# Variants of a minibinder against HxsD

The target is the His-Xaa-Ser system protein HxsD from Flavobacteriaceae.

Target sequence, possibly one domain of the protein: MFNFFRKQNEIPNFSIIKNYSKKDLYFSRSKKWDWLNDKQIFLADNDSYGKIKMVTLDFWSQEMFLDANGQKTMTEYLTILINQFQKNKMEIPTDLDTFMIETLESLNNDLNAIEFSDFPIKIAPEFDNSLTEQSMKN

Starting binder sequence: NPGELKFRELDLDLAMSAAELEAKFRDFFSKLYPGGSEEEFWAFLEEFAKNPAFAEIAKKVLAQ

Co-folded model of the target and the binder:
Amino acid sequence: MFNFFRKQNEIPNFSIIKNYSKKDLYFSRSKKWDWLNDKQIFLADNDSYGKIKMVTLDFWSQEMFLDANGQKTMTEYLTILINQFQKNKMEIPTDLDTFMIETLESLNNDLNAIEFSDFPIKIAPEFDNSLTEQSMKN
Amino acid sequence: NPGELKFRELDLDLAMSAAELEAKFRDFFSKLYPGGSEEEFWAFLEEFAKNPAFAEIAKKVLAQ
Repeated sequence: MFNFFRKQNEIPNFSIIKNYSKKDLYFSRSKKWDWLNDKQIFLADNDSYGKIKMVTLDFWSQEMFLDANGQKTMTEYLTILINQFQKNKMEIPTDLDTFMIETLESLNNDLNAIEFSDFPIKIAPEFDNSLTEQSMKN
Repeated sequence: NPGELKFRELDLDLAMSAAELEAKFRDFFSKLYPGGSEEEFWAFLEEFAKNPAFAEIAKKVLAQ
């Protein structure tokens, strides 16, 4: 019983993030998006010829995209994620740093949905708000 | 989770026929919501019709 409670309260030794070259980079949304329903977003690329590419994401890719406000480094974001697991009384995955890194890299490399920067970025308005919210301001 | 796709794509073109667009929406819906009902599909498409980015395409399917 004592060892069980101690194990649940421990923060894993996250070694992958420590050696990750982008750990101190900020990340920000760089793709247009909107709500599909009350739980899920889509990313959108439209052209002037009536072609539309729409992408939906799994839960964590979506959450990290929505969290990508340009004001946090990956290292700071890992701390935020750790705190969320603790607040929800969930066991912290031992591979959380790898999982975060792979998800952010996929958003960047596979989807061009986020970009990385050495400095905090104020997100361009067209990527900060949902497309519906933007249309309401006009 | 092993085997879970991180993202799904849907490529749409207003030049496609209503039947082609419907088939693409149905395939996309079935992958997003396995076991989804016919009623849920049409509600899903109605939500697209409200979105300015997709309204014209979604309305083309709804109008048939």

All structures and binding effects described here are computed predictions, not laboratory measurements.

## Glu9Asp

Glu9, on the binder's strand, rests against target Lys53. What happens when it is shortened to aspartate?

Predicted affinity falls, and the binder cannot be placed reliably. Since the charge is unchanged, shorter reach or aspartate's weaker preference for strands may be responsible. The starting design remains the baseline.

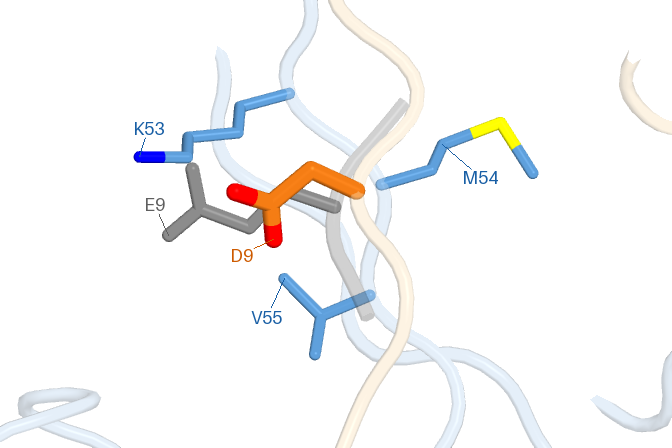
Glu9Asp near target Lys53, Met54 and Val55, with the old side chain gray, the new one orange and target residues blue. Here and below, any dashes link polar atoms that lie close in one sampled model; the text goes by what most predictions agree on, which may be fewer bonds.

## Asp13Gly

Further along the strand, Asp13 lies against target Lys51. How does glycine fare here?

This variant is a poorer predicted binder, with no dependable bound position. Glycine removes a negative charge beside the lysine and probably loosens the strand.

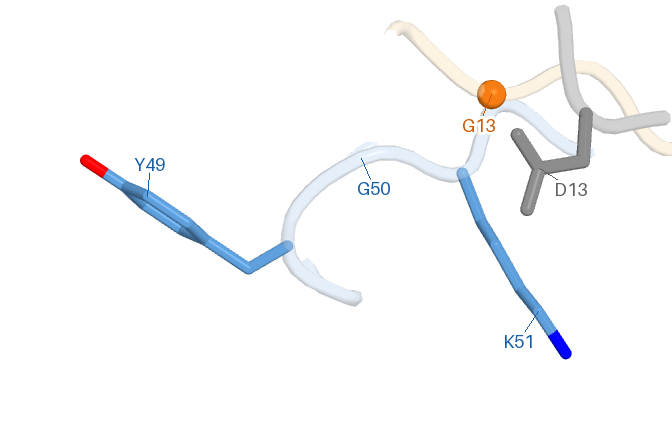
Asp13Gly beside target Tyr49, Gly50 and Lys51.

## Leu32Ile

Leu32, in the binder's first helix, touches target Thr56. Does switching to its isomer matter?

Predicted affinity is essentially unchanged, and the baseline keeps leucine. Isoleucine leans on target Leu36 instead, so one contact may compensate for the other.

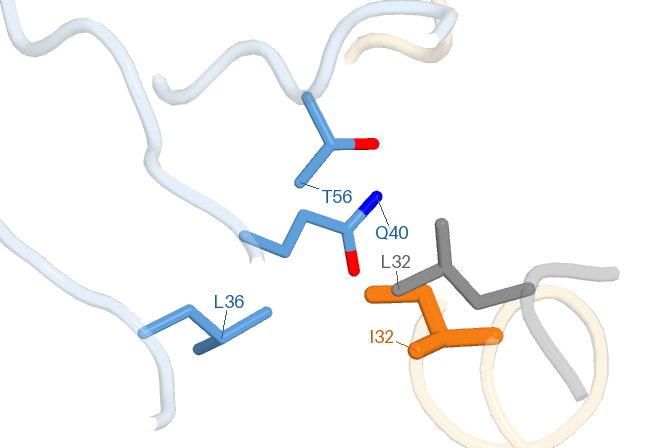
Leu32Ile among target Leu36, Gln40 and Thr56.

## Arg8Glu, Leu12Lys and Phe28Glu

Binder Arg8 and Leu12 form backbone hydrogen bonds with target Thr56 and Ile52, respectively, while binder Phe28 covers target Met54 and Thr56. What follows from reversing one charge and adding two?

The combination is predicted to diminish binding and yields no trustworthy complex. Burying glutamate against methionine could be costly, but no single mutation can be blamed.

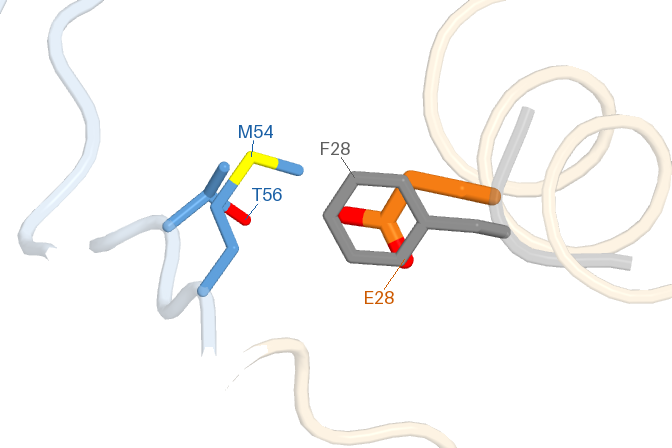
Phe28Glu near target Met54 and Thr56, with the variant overlaid on the baseline pose.

## Arg8Val

Binder Arg8 pairs with target Thr56 through its backbone. What does a short, branched valine do in its place?

Predicted affinity rises sharply, and this variant becomes the baseline. Val8 keeps the pairing and adds another hydrogen bond from its backbone to Thr56. Binder Pro2 now meets target Phe59, and binder Leu5 meets target Gln40 and Asp58. Binder Lys6 loses its backbone pairing with target Asp58, and binder Phe7 leaves target Asp110. Valine favors an extended backbone, so it plausibly steadies the strand.

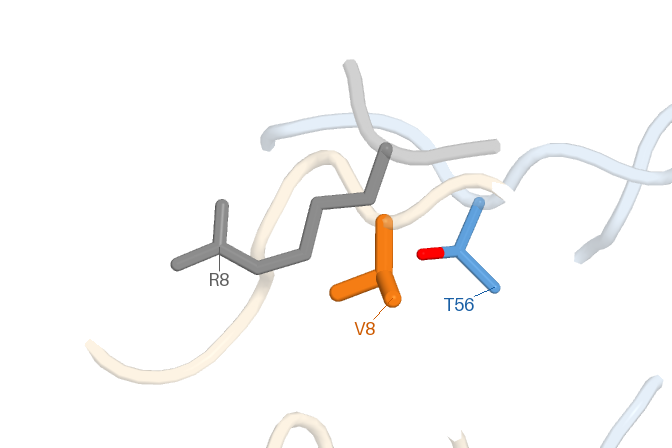
Arg8Val next to target Thr56.

## Val8Met, Glu9Leu and Asn51Met

In the new baseline, Val8 bonds to target Thr56, Glu9 touches target Val55, and Asn51 hydrogen-bonds to target Asp34. How do two methionines and a leucine compare?

They make a poorer predicted binder. Met8 retains the backbone bonds and leans on Thr56, but Leu9 only grazes target Met54 and Val55. Met51 trades the hydrogen bond for contact with target Leu36 and Phe42. Weaker contact at position 9 may contribute, though this variant cannot separate the effects.

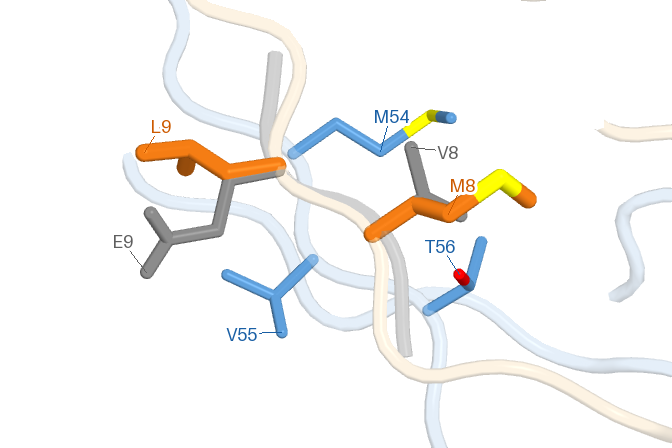
Val8Met and Glu9Leu along target Met54, Val55 and Thr56.

## Asp13Ala

Binder Asp13 now forms a salt bridge with target Lys51 as well as touching it. What is the effect of alanine?

Predicted affinity falls steeply, leaving the binder's placement uncertain. Alanine is less flexible than glycine yet also loses ground, which points to the missing carboxylate as the likely cause.

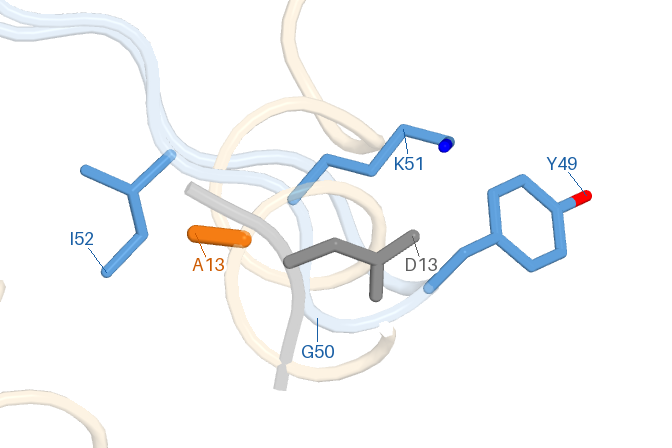
Asp13Ala superimposed on the baseline pose, near target Tyr49, Gly50, Lys51 and Ile52.

## Glu9Leu

Binder Glu9 sits against the hydrophobic target Val55. How does leucine do as the only mutation?

It is predicted to diminish binding greatly. Leu9 hardly reaches target Met54 and Val55, and binder Pro2 and Leu5 both leave target Phe59. Glutamate's long, unbranched chain may fit better than either leucine or aspartate. The milder loss alongside Val8Met and Asn51Met suggests that one or both partly compensate.

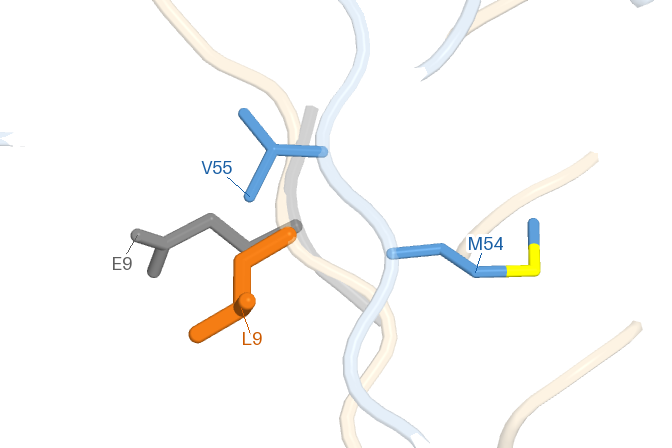
Glu9Leu beside target Met54 and Val55.

## Val8Ser

Binder Val8 hydrogen-bonds to target Thr56 using backbone atoms, which serine also has. What does the swap do?

The variant is a much poorer predicted binder, without a reliable docked arrangement. The side chain evidently matters, perhaps because serine holds the backbone in strand shape less firmly.

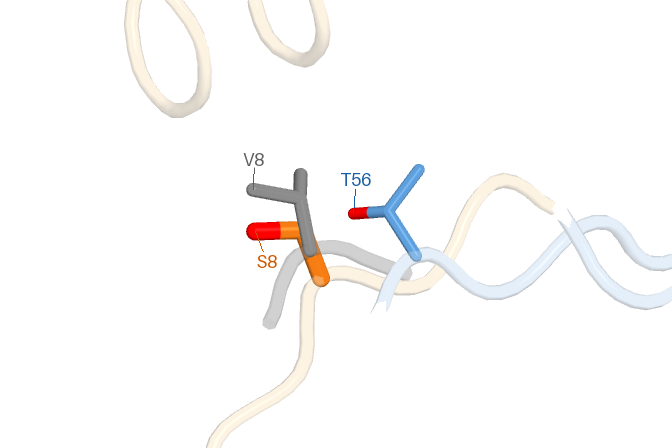
Val8Ser next to target Thr56.

## Phe54Met

Phe54, in a binder loop, lies on target Phe42, Ile52 and Met54. What if a flexible methionine replaces the ring?

Predicted affinity holds about level, so the baseline stands. The new side chain keeps target Ile52 and Met54 but loses Phe42, while binder Pro52 reaches target Thr132. The ring appears dispensable on this hydrophobic patch.

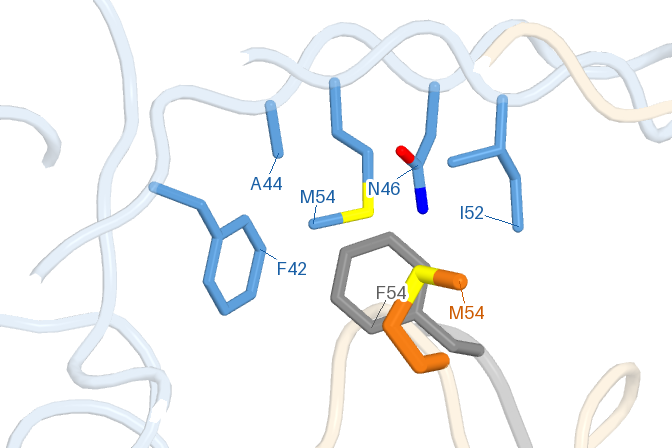
Phe54Met facing target Phe42, Ile52 and Met54.

## Lys6Gln, Val8Gln and Asp13Leu

Binder Lys6 makes backbone hydrogen bonds to target Gln40 and Thr56, binder Val8 also bonds to Thr56, and binder Asp13 pairs with target Lys51. Where does changing all three lead?

Predicted affinity falls a long way, and no convincing complex emerges. Losing the valine and losing the aspartate could each contribute, as the single mutations suggest. The part played by Lys6Gln is unknown.

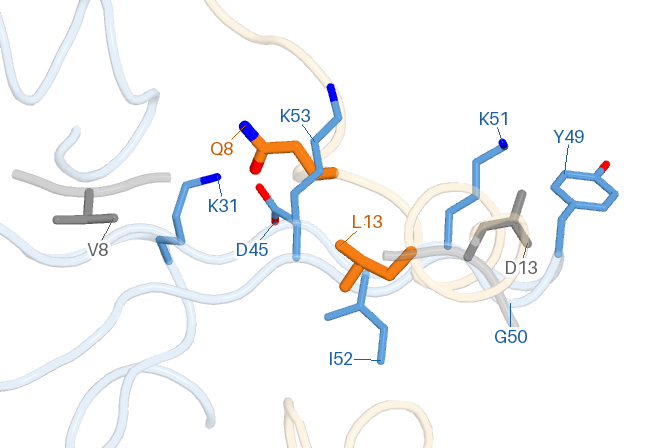
Val8Gln and Asp13Leu overlaid on the baseline pose, with target residues including Gly50, Lys51, Ile52 and Lys53.

## Phe44Met

Phe44, in the binder's second helix, contacts target Leu36. How does methionine perform there?

Predicted binding stays about the same, and the mutation is not carried forward. Met44 has no persistent contact with the target, suggesting that the ring's contact contributes little.

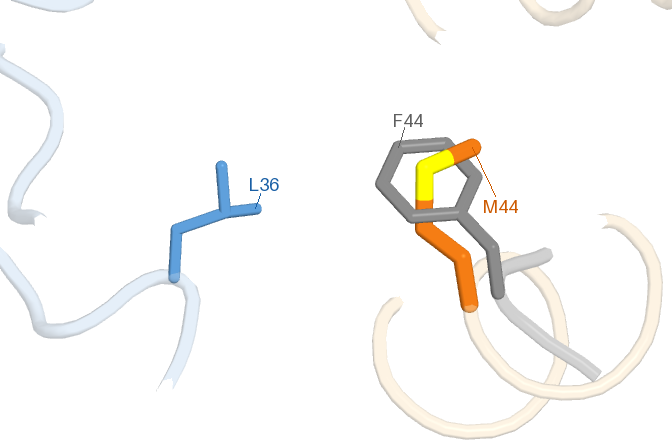
Phe44Met near target Leu36.

## Val8Ala, Phe28Leu and Phe54Trp

Binder Val8 bonds to target Thr56, binder Phe28 covers target Met54 and Thr56, and binder Phe54 occupies the patch around target Phe42. What comes of shrinking the first two and enlarging the third?

The result is a far poorer predicted binder whose position is unresolved. A looser strand, thinner packing or crowding by tryptophan are all possible causes.

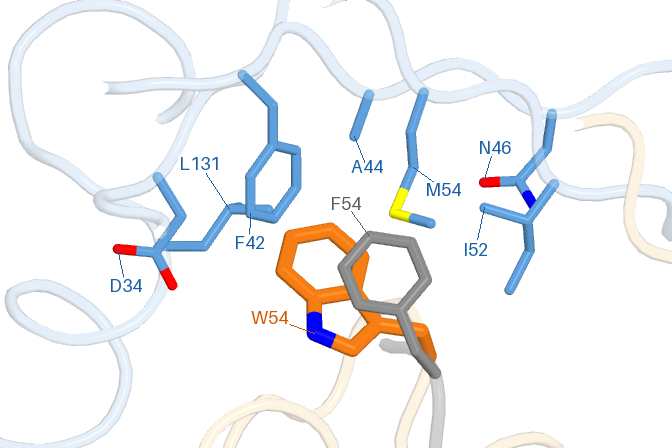
Phe54Trp with target residues including Phe42, Ile52, Met54 and Leu131.

## Phe7Leu, Val8Ser and Ala53Gln

Binder Phe7 touches target Val55 and Leu111, binder Val8 pairs with target Thr56, and binder Ala53 skims target Asn46, Ile52 and Leu131. How does this trio of mutations fare?

It is predicted to diminish binding severely, with no well-defined complex. Val8Ser causes a large loss alone and may be explanation enough.

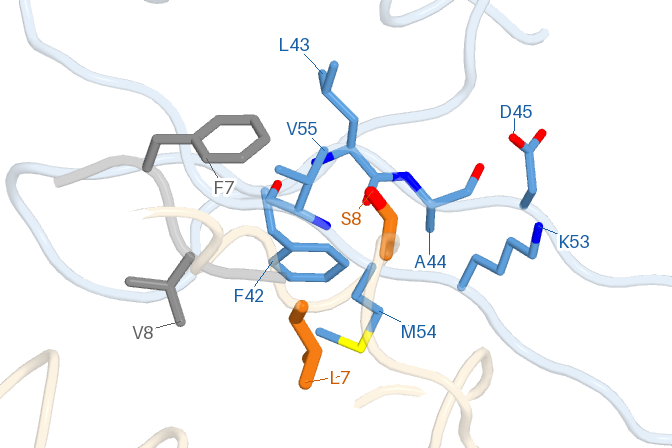
Phe7Leu and Val8Ser superimposed on the baseline pose, with target residues including Phe42, Lys53, Met54 and Val55.

## Pro2Val, Asp11Glu and Leu32Gln

Binder Pro2 rests on target Phe59, binder Asp11 brushes target Ile52 and Lys53, and binder Leu32 meets target Thr56. What is the net effect of replacing them?

Predicted affinity falls. Gln32 gains hydrogen bonds to target Gln40 and Thr56, but Glu11 stays marginal and Val2 makes no lasting contact. Binder Leu5 also leaves target Gln40, Asp58 and Phe59. The lost packing near the binder's N-terminus may outweigh the new bonds.

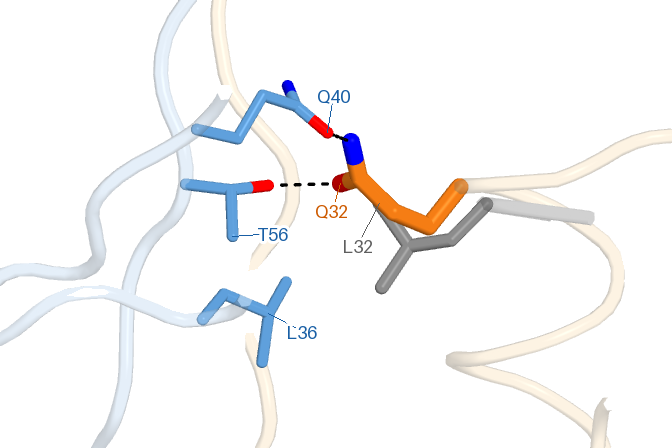
Leu32Gln among target Leu36, Gln40 and Thr56.

## Phe54Val

Binder Phe54 spans target Phe42, Ile52 and Met54. What happens with the smaller valine?

This mutation is predicted to boost binding greatly, and it joins Arg8Val in the baseline. Val54 retains only target Met54, but binder Ala53 settles onto target Phe42 and binder Pro52 onto target Thr132. Binder Phe28 loses target Met54. A compact side chain may let the loop sit closer, although the contacts do not fully explain so large a gain.

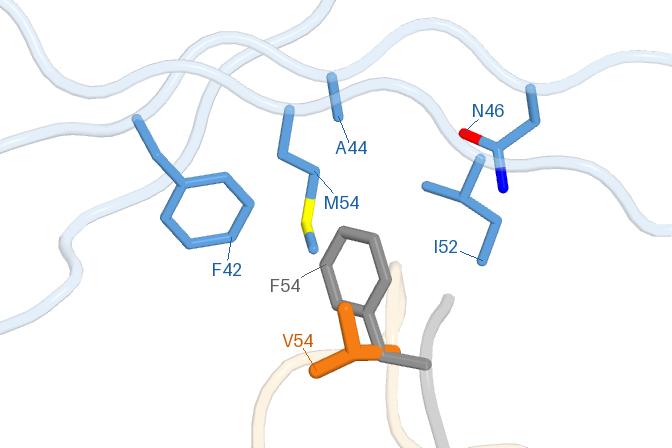
Phe54Val facing target Phe42, Ile52 and Met54.

## Phe7Gln, Phe48Leu and Asn51Lys

Binder Phe7 now touches target Leu57 and Asp58. Binder Phe48 lies on target Leu36, Phe42 and Met54, and binder Asn51 on target Phe42. What follows from replacing two rings and adding a lysine?

The variant is a better predicted binder, and all three mutations are kept. Gln7 lies along target Val55 and Thr56, while Leu48 makes only glancing contact. Binder Lys51 stays on Phe42 and hydrogen-bonds to the backbone of target Trp35. Binder Ala53 exchanges Phe42 for a backbone hydrogen bond to target Asn46, and binder Phe28 regains target Met54. The new polar bonds may outweigh the lost aromatic packing, but the credit belongs to the set.

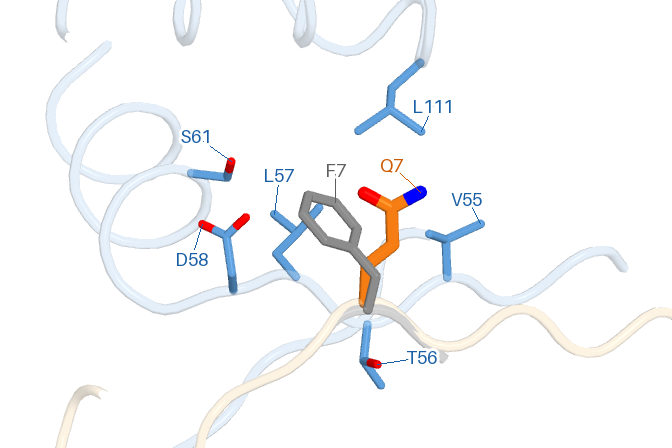
Phe7Gln near target Val55, Thr56, Leu57 and Asp58.

## The best design and what the target favors

The last variant is the best overall. It carries Phe7Gln, Arg8Val, Phe48Leu, Asn51Lys and Phe54Val, and its predicted affinity is far above that of the starting design.

Final sequence: NPGELKQVELDLDLAMSAAELEAKFRDFFSKLYPGGSEEEFWAFLEELAKKPAVAEIAKKVLAQ

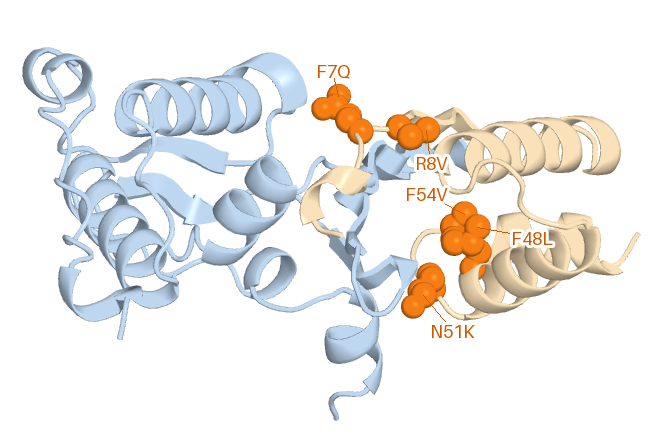
The final complex, with the target pale blue, the binder pale orange and side chains that differ from the start as orange spheres.

The predictions favor a binder that pairs its backbone with the target's, running binder residues 8, 10, 12 and 14 along target Thr56, Met54, Ile52 and Gly50. Among the residues tried, this strand does best with the β-branched valine at 8, glutamate at 9 and aspartate at 13, beside target Lys51.

Around the strand, they favor a compact hydrophobic residue at binder position 54, facing target Ile52 and Met54. The best design also keeps Leu5 against target Phe59 and Phe28 over target Met54 and Thr56, though neither is tested alone. Binder Gln7, Leu48 and Lys51 are supported only as a group, while positions 32 and 44 tolerate a similar hydrophobic residue.

The predictions argue against serine at binder position 8, aspartate or leucine at 9, and removing the carboxylate at 13. Extra hydrogen bonds also seem a poor trade if the binder's N-terminal loop loses its packing.